The target is an HdeA/HdeB family protein from Shimia.

Target sequence: MTVSVILRGMAALALGAGMAMPVMAGEKEDTCKLQGDIMGAVQQARLDRVGKNKVVETVIAANPEWPAGIEGAMPQVVDFVYSQKRKDLKNVDLGESTEAQCLESWDQIKKLQGG

Starting binder: SDRLTQIRLWPIHFAVVAEINASTDPDRKRRIAYKLMKFHREVKRETDSPKIKRYIDVLLDHLDEILAEVNA

Predicted starting complex, target first:
């Protein structure tokens, strides 16, 4: 495992470091899965009628394994999800869509990070 | 199209902000932040959607706070 994968907030590295699996999901796959999971959790909270003013604390408390600092990105996700009607959210998987968009945008992400 | 655009903007923002936060070099933090701000402004200029423009302003406000912390 590379230090850069660990340092980018993939606290779940311990889960991906199985003894029989020297080949792990890389930074791209871990990052994009986390983003999908965050979006999906906020979507589910909206569908469950969690109040906008309680969603960040509710979702963070339910996912203690997420890296520190996730709450800094939560307002932007909450604004997106809670601006939509609940009925419009019933037929889409925003988590899966977000993960896919992250994967498709990975080259752009790396350019912005390092270029 | 608006939904797809918003879904794409957030992963980009989150991943680039995570890199800013991982850096210990204030000059590097600023360079990455300004590059991300430029990217968001270009998207804002290209879209006709008030919802997308407002969402980009949320993302830009977040970067302003990050830069204020770096510059403190």
């Amino acid at each position: 495992m590379t230090v850069s994968v660990i340092l980018r907030g993939m606290a779940a590295l311990a889960l991906g470091a199985g003894m029989a699996m020297p080949v792990m999901a890389g930074e791209k796959e871990d990052t994009c899965k986390l983003q999908g999971d965050i979006m999906g959790a906020v979507q589910q909270a909206r569908l469950d009628r969690v109040g906008k003013n309680k969603v960040v604390e509710t979702v963070i408390a339910a996912n203690p394994e997420w890296p520190a600092g996730i709450e800094g990105a939560m307002p932007q996700v909450v604004d997106f999800v809670y601006s939509q009607k609940r009925k419009d959210l019933k037929n889409v998987d925003l988590g899966e869509s977000t993960e896919a968009q992250c994967l498709e945008s990975w080259d752009q992400i790396k350019k912005l990070q390092g270029g | 199209s608006d939904r797809l655009t918003q879904i794409r903007l957030w992963p980009i923002h989150f991943a680039v902000v995570a890199e800013i936060n991982a850096s210990t070099d204030p000059d590097r933090k600023r360079r990455i932040a300004y590059k991300l701000m430029k990217f968001h402004r270009e998207v804002k200029r290209e879209t006709d959607s008030p919802k997308i423009k407002r969402y980009i302003d949320v993302l830009l406000d977040h970067l302003d706070e990050i830069l204020a912390e770096v510059n403190a």

All structures and binding outcomes here are computed, not measured.

## Trial 1: Y55L

Tyr55, in the binder's third helix, hydrogen-bonds to the backbone of target Gln76 and rests against Phe80. Given Y55L, the variant is expected to bind about as well as the starting design, which remains the baseline. Leucine makes no steady contact, but the first helix adjusts, with binder Trp10 reaching target Phe80, and this may offset the loss.

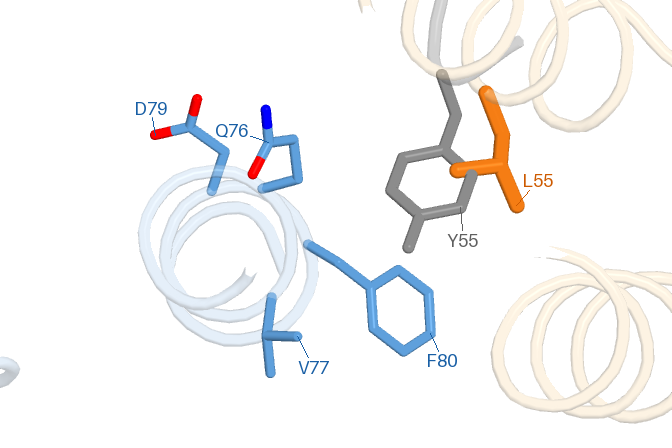
Y55L beside target Gln76 and Phe80, with the old side chain gray, the new one orange and target residues blue. The close-ups each come from a single predicted structure, whose polar contacts are dashed; the text goes by what most predictions agree on, which may be fewer bonds.

## Trial 2: R3Q+F39A

Binder Arg3 touches target Phe80, Val92 and Leu94 and hydrogen-bonds to Gln84; binder Phe39 lies against target Gln108 and Leu112. Predicted binding under R3Q+F39A is preserved, and the baseline stays. Glutamine keeps the Phe80 and Gln84 contacts, while alanine only grazes Leu112. Neither large side chain seems essential.

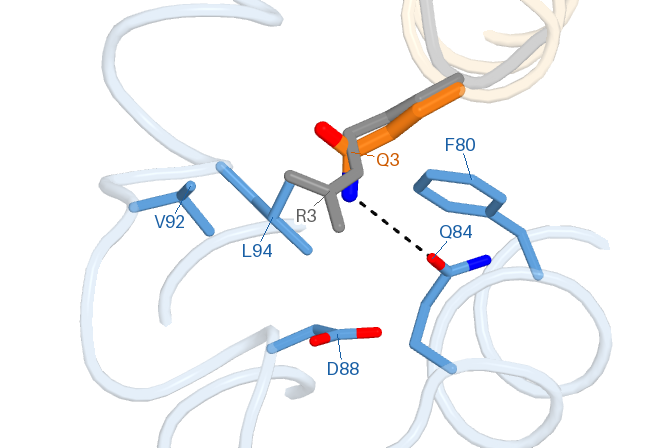
R3Q with target Phe80, Gln84, Val92 and Leu94.

## Trial 3: F14A+R54N

Binder Phe14 contacts target Gln35, Ile70 and Ala73, whereas binder Arg54 has no steady partner on the target. F14A+R54N appears in the model to enhance binding and becomes the baseline. Alanine just brushes Gln35 and Ala73, and asparagine makes no lasting contact. Removing the ring may relieve crowding, but neither mutation can be credited alone.

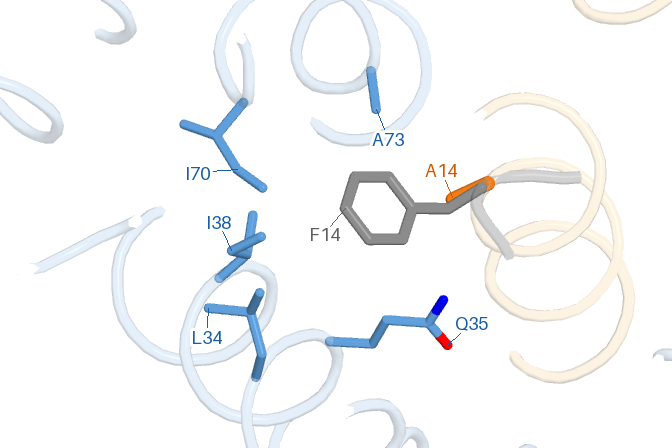
F14A with target Gln35, Ile70 and Ala73.

## Trial 4: I12W+A15T

In the binder's first helix, Ile12 meets target Ser105 and Ile109. Binder Ala15 also touches Ile109, and its backbone hydrogen-bonds to target Gln113. Given I12W+A15T, binding is expected to fall far short of the baseline. The variant cannot be placed reliably, so its contacts are unknown. Both side chains grow, plausibly beyond the room available.

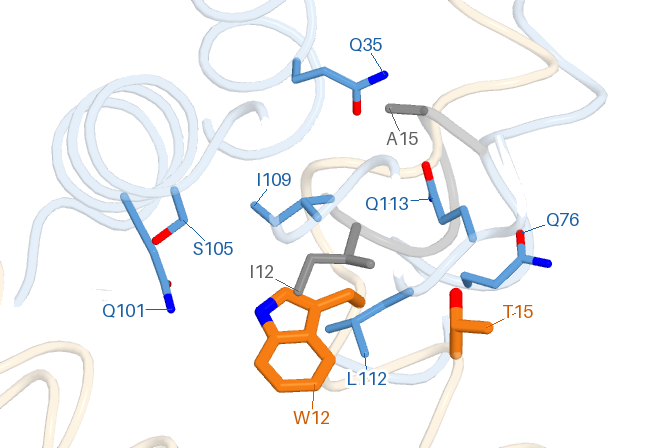
I12W+A15T with target Ser105, Ile109 and Gln113.

## Trial 5: Q6R

Binder Gln6 leans on target Phe80. Computed binding under Q6R is about the same, so the mutation is not kept. Arginine meets the same ring, suggesting that the methylene stretch common to both residues matters more than the polar tip.

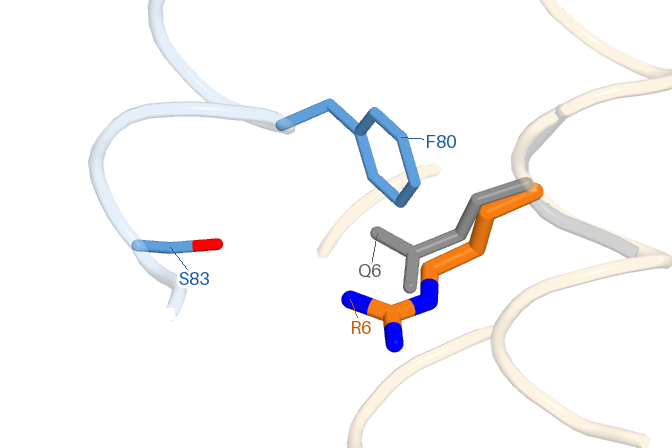
Q6R with target Phe80 and Ser83.

## Trial 6: I52V

Ile52, in the binder's third helix, makes no steady target contact. Modeling I52V suggests enhanced binding, and the mutation joins the baseline. Valine has no steady contact either, so the interface does not explain the gain; a change in how the binder's helices fit together is one possibility.

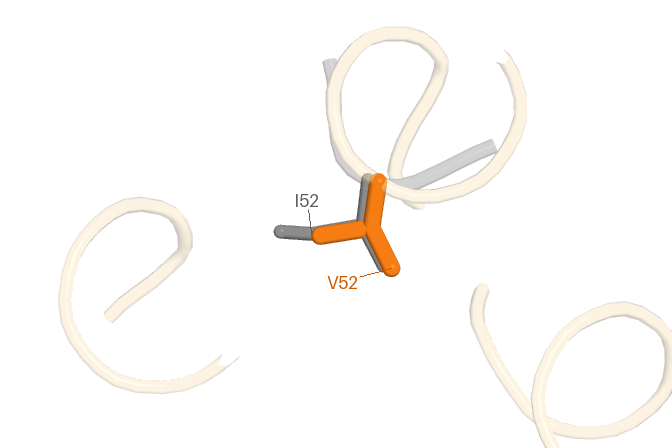
I52V, with no target residue near enough to draw.

## Trial 7: R3M

In this baseline, binder Arg3 touches only target Phe80. After R3M, predicted binding remains comparable, and arginine stays. Methionine lies against target Phe80 and Gln84, so a flexible neutral chain seems to serve as well as a charged one.

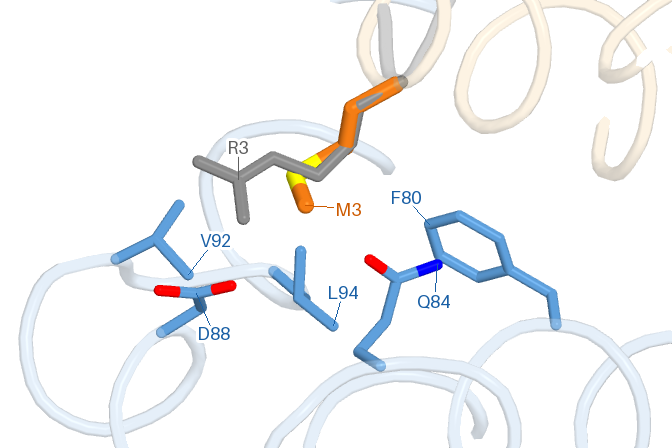
R3M with target Phe80 and Gln84.

## Trial 8: I7F

Binder Ile7 sits among target Phe80, Ser97, Thr98 and Gln101. Given I7F, the variant is expected to bind far less well than the baseline. Phenylalanine keeps Phe80 and reaches target Leu94 but leaves the other partners, and binder Arg3 loses Phe80. A rigid ring probably cannot settle where the smaller branched chain fits.

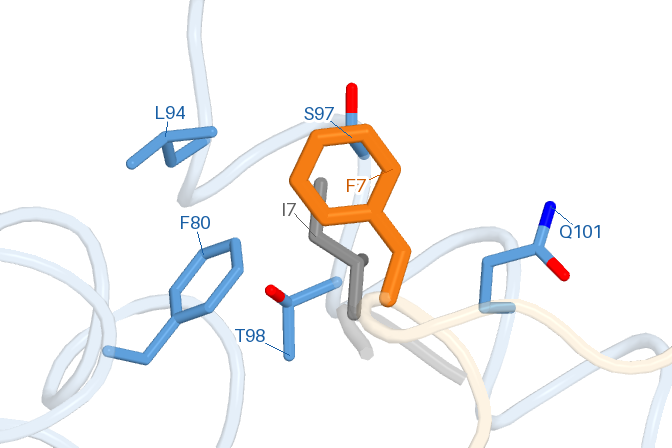
I7F with target Phe80, Leu94, Ser97, Thr98 and Gln101.

## Trial 9: K35I

Lys35, in the binder's second helix, hydrogen-bonds to the backbone of target Lys111 and touches Leu112. Predicted binding under K35I is severely impaired. Isoleucine holds neither contact, and binder Arg8 loses its polar links to target Gln101 and Glu104. Lysine likely supplies the reach and the donor group needed near the end of this target helix.

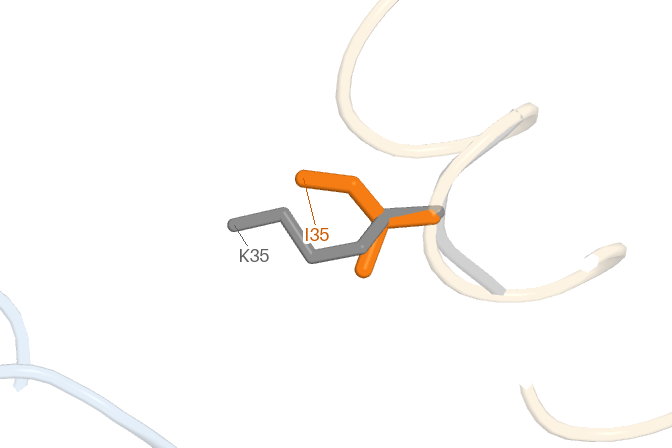
K35I, with the old binder laid onto the new pose and no target residue near enough to draw.

## Trial 10: L4R

Binder Leu4 rests on target Gln101. As modeled, L4R appears to leave binding unaffected, and the baseline stands. Arginine only skims Gln101, which suggests that this contact contributes little.

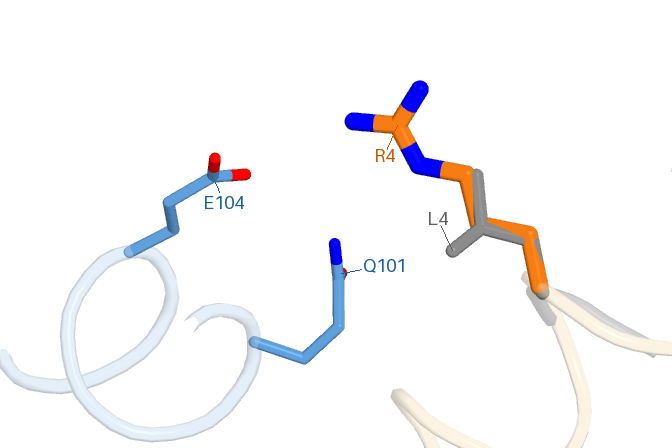
L4R with target Gln101 and Glu104.

## Trial 11: E19Y

Binder Glu19 lies against target Gln113. After E19Y, computed binding deteriorates sharply. Tyrosine still touches Gln113, but the binder shifts and its Arg28 loses a hydrogen bond to that residue's backbone. The acid may help position this region in a way that a bulky neutral ring cannot.

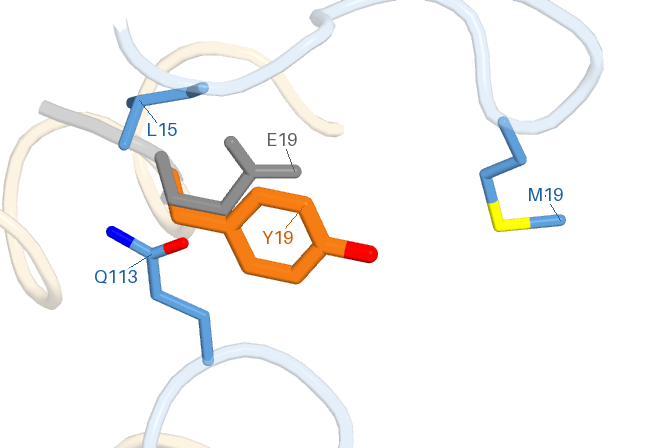
E19Y with target Leu15, Met19 and Gln113.

## Trial 12: R8L

Binder Arg8 hydrogen-bonds to target Gln101 and Ser105 and forms a salt bridge with Glu104. Given R8L, binding is expected to fall well below the baseline, by a large margin. No trustworthy arrangement of the complex emerges. Leucine can make none of those polar bonds, which probably anchor the first helix.

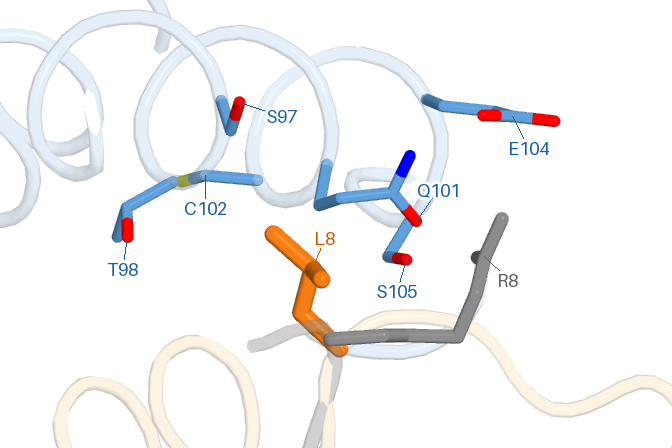
R8L laid onto the earlier design's pose, with target Gln101, Glu104 and Ser105.

## Trial 13: E19D+L36F

Binder Glu19 contacts target Gln113, and binder Leu36 only grazes target Leu112. Predicted binding under E19D+L36F is greatly impaired. Aspartate retains Gln113 and phenylalanine settles against Leu112, so the contacts do not account for the loss. The shorter acid, the larger ring or both could be responsible.

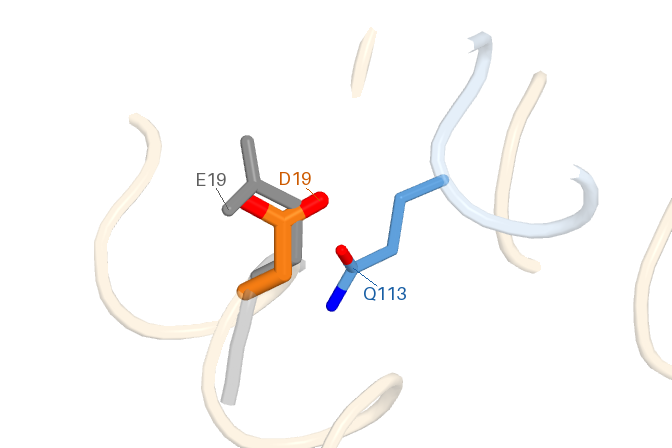
E19D with target Gln113.

## Trial 14: R3Q+E19F

Binder Arg3 and Glu19 touch target Phe80 and Gln113, respectively. In the model, R3Q+E19F appears to impair binding severely. Both contacts persist, but binder Arg28 loses its bond to Gln113 and binder Tyr55 no longer packs against target Gln76. The resemblance to E19Y casts suspicion on position 19, although this pair does not isolate it.

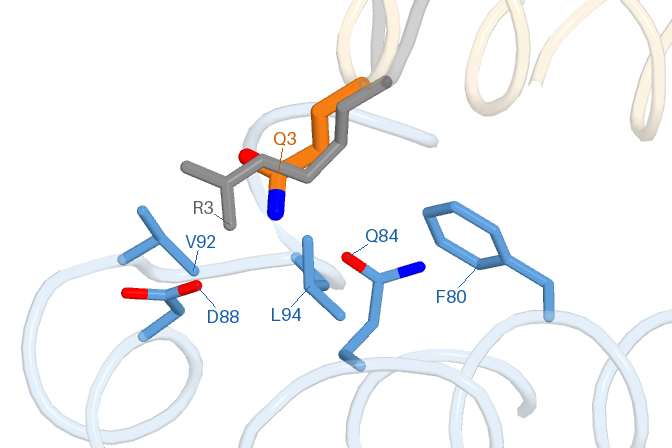
R3Q with target Phe80 and Gln84.

## Trial 15: P11A

Pro11, within the binder's first helix, touches target Gln35, Thr98 and Cys102. After P11A, predicted binding improves, and the mutation enters the baseline. Alanine keeps Cys102 and hydrogen-bonds through its backbone to Gln35. It restores the amide hydrogen that proline lacks, probably allowing a more regular helix while staying small.

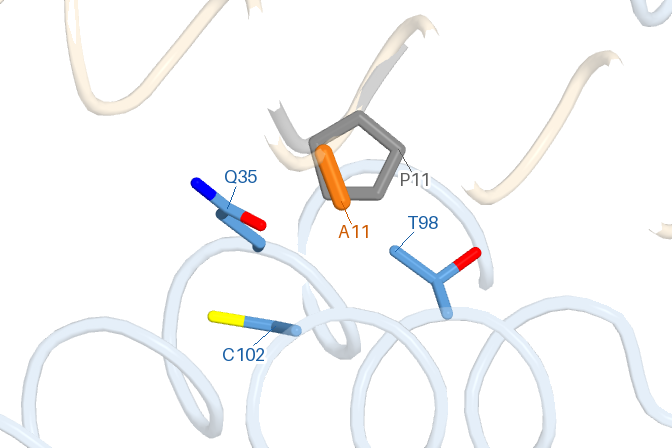
P11A with target Gln35, Thr98 and Cys102.

## Trial 16: A18F+I32E

Binder Ala18 has no steady target contact, while binder Ile32 meets target Gln113. Given A18F+I32E, the variant is expected to fall short of the baseline in binding. Phenylalanine reaches target Ile70 and glutamate keeps Gln113, but binder Arg28 loses its bond there. The new charge might divert that arginine, though the mutations' effects cannot be separated.

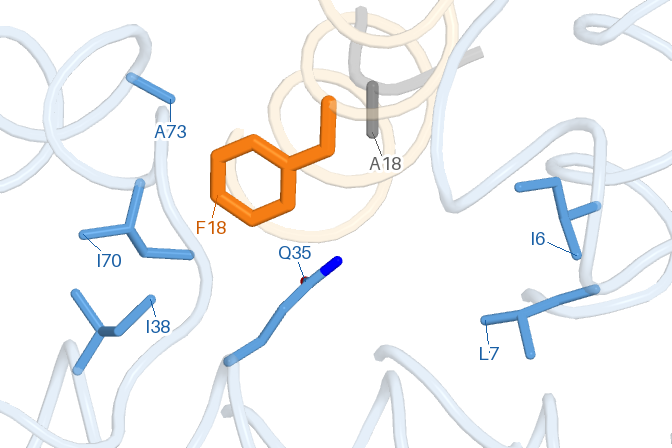
A18F with target Gln35, Ile38, Ile70 and Ala73.

## Trial 17: E19Q+Y55Q

Binder Glu19 touches target Gln113; binder Tyr55 engages target Gln76 and Phe80. Computed binding under E19Q+Y55Q is impaired. The binder's Gln19 keeps its contact, but Gln55 has no steady partner. Since Y55L also gives up those contacts and is tolerated, the missing charge at position 19 may matter, but neither glutamine is tested alone.

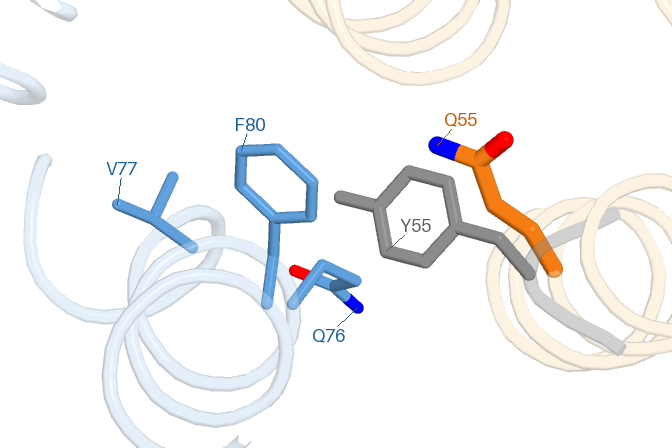
Y55Q with target Gln76, Val77 and Phe80.

## Trial 18: A18Y+F39S

Binder Ala18 lacks a steady target partner, and binder Phe39 rests on target Gln108 and Leu112. When modeled, A18Y+F39S appears to leave binding unaffected and is not kept. Tyrosine reaches target Gly69, while serine hydrogen-bonds to Gln108 and still touches Leu112. Binder His62 gains contacts as binder Arg3, Arg8 and Ala11 lose hydrogen bonds, so the changes may cancel.

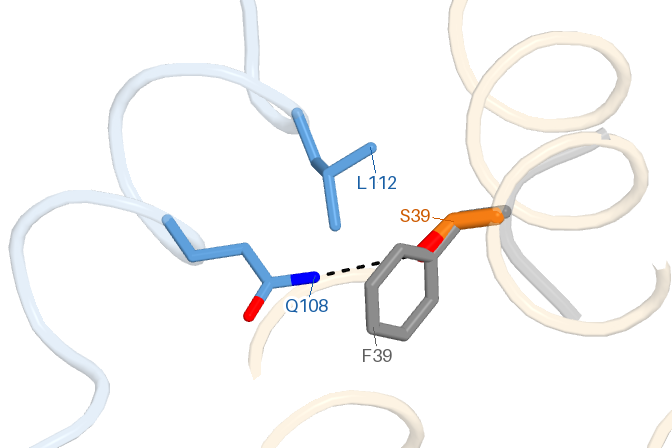
F39S with target Gln108 and Leu112.

## What the target favors

The best design carries F14A+R54N, I52V and P11A. Its interface is confidently modeled, and it is predicted to bind far better than the start.

Final binder: SDRLTQIRLWAIHAAVVAEINASTDPDRKRRIAYKLMKFHREVKRETDSPKVKNYIDVLLDHLDEILAEVNA

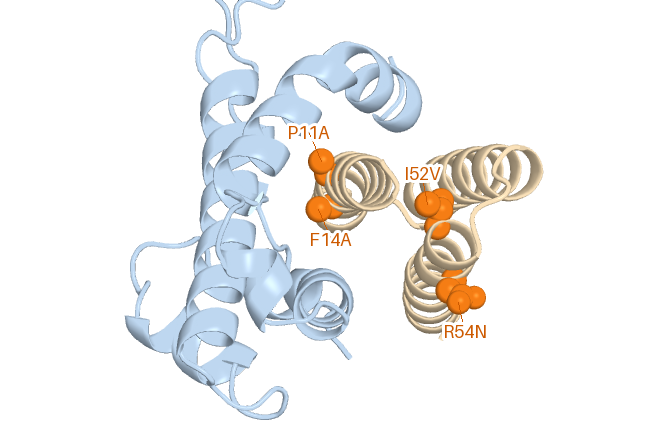
The final complex, with the target pale blue, the binder pale orange and side chains that differ from the start as orange spheres.

The binder's first helix carries most of the interface. The predictions favor branched Ile7 between target Phe80 and Gln101, Arg8 facing target Gln101, Glu104 and Ser105, and small, helix-forming Ala11 against target Cys102. Binder Trp10, never mutated, spans target Gln35, Val77 and Thr98. Alanine at binder position 14 is favored, at least alongside Asn54, as is valine at 52, away from the interface.

Near the target's C-terminus, the predictions favor long hydrogen-bond donors, binder Lys35 and Arg28, reaching the backbone of target Lys111 and Gln113. They also favor binder Glu19: every variant replacing it fares worse, though only tyrosine is tried alone.

Binder positions 3, 4, 6 and 39 tolerate change, and 55 accepts leucine. The predictions argue against a ring at 7 or 19, enlarging 12 and 15 together, and trading the polar reach of Arg8 or Lys35 for a hydrophobic side chain.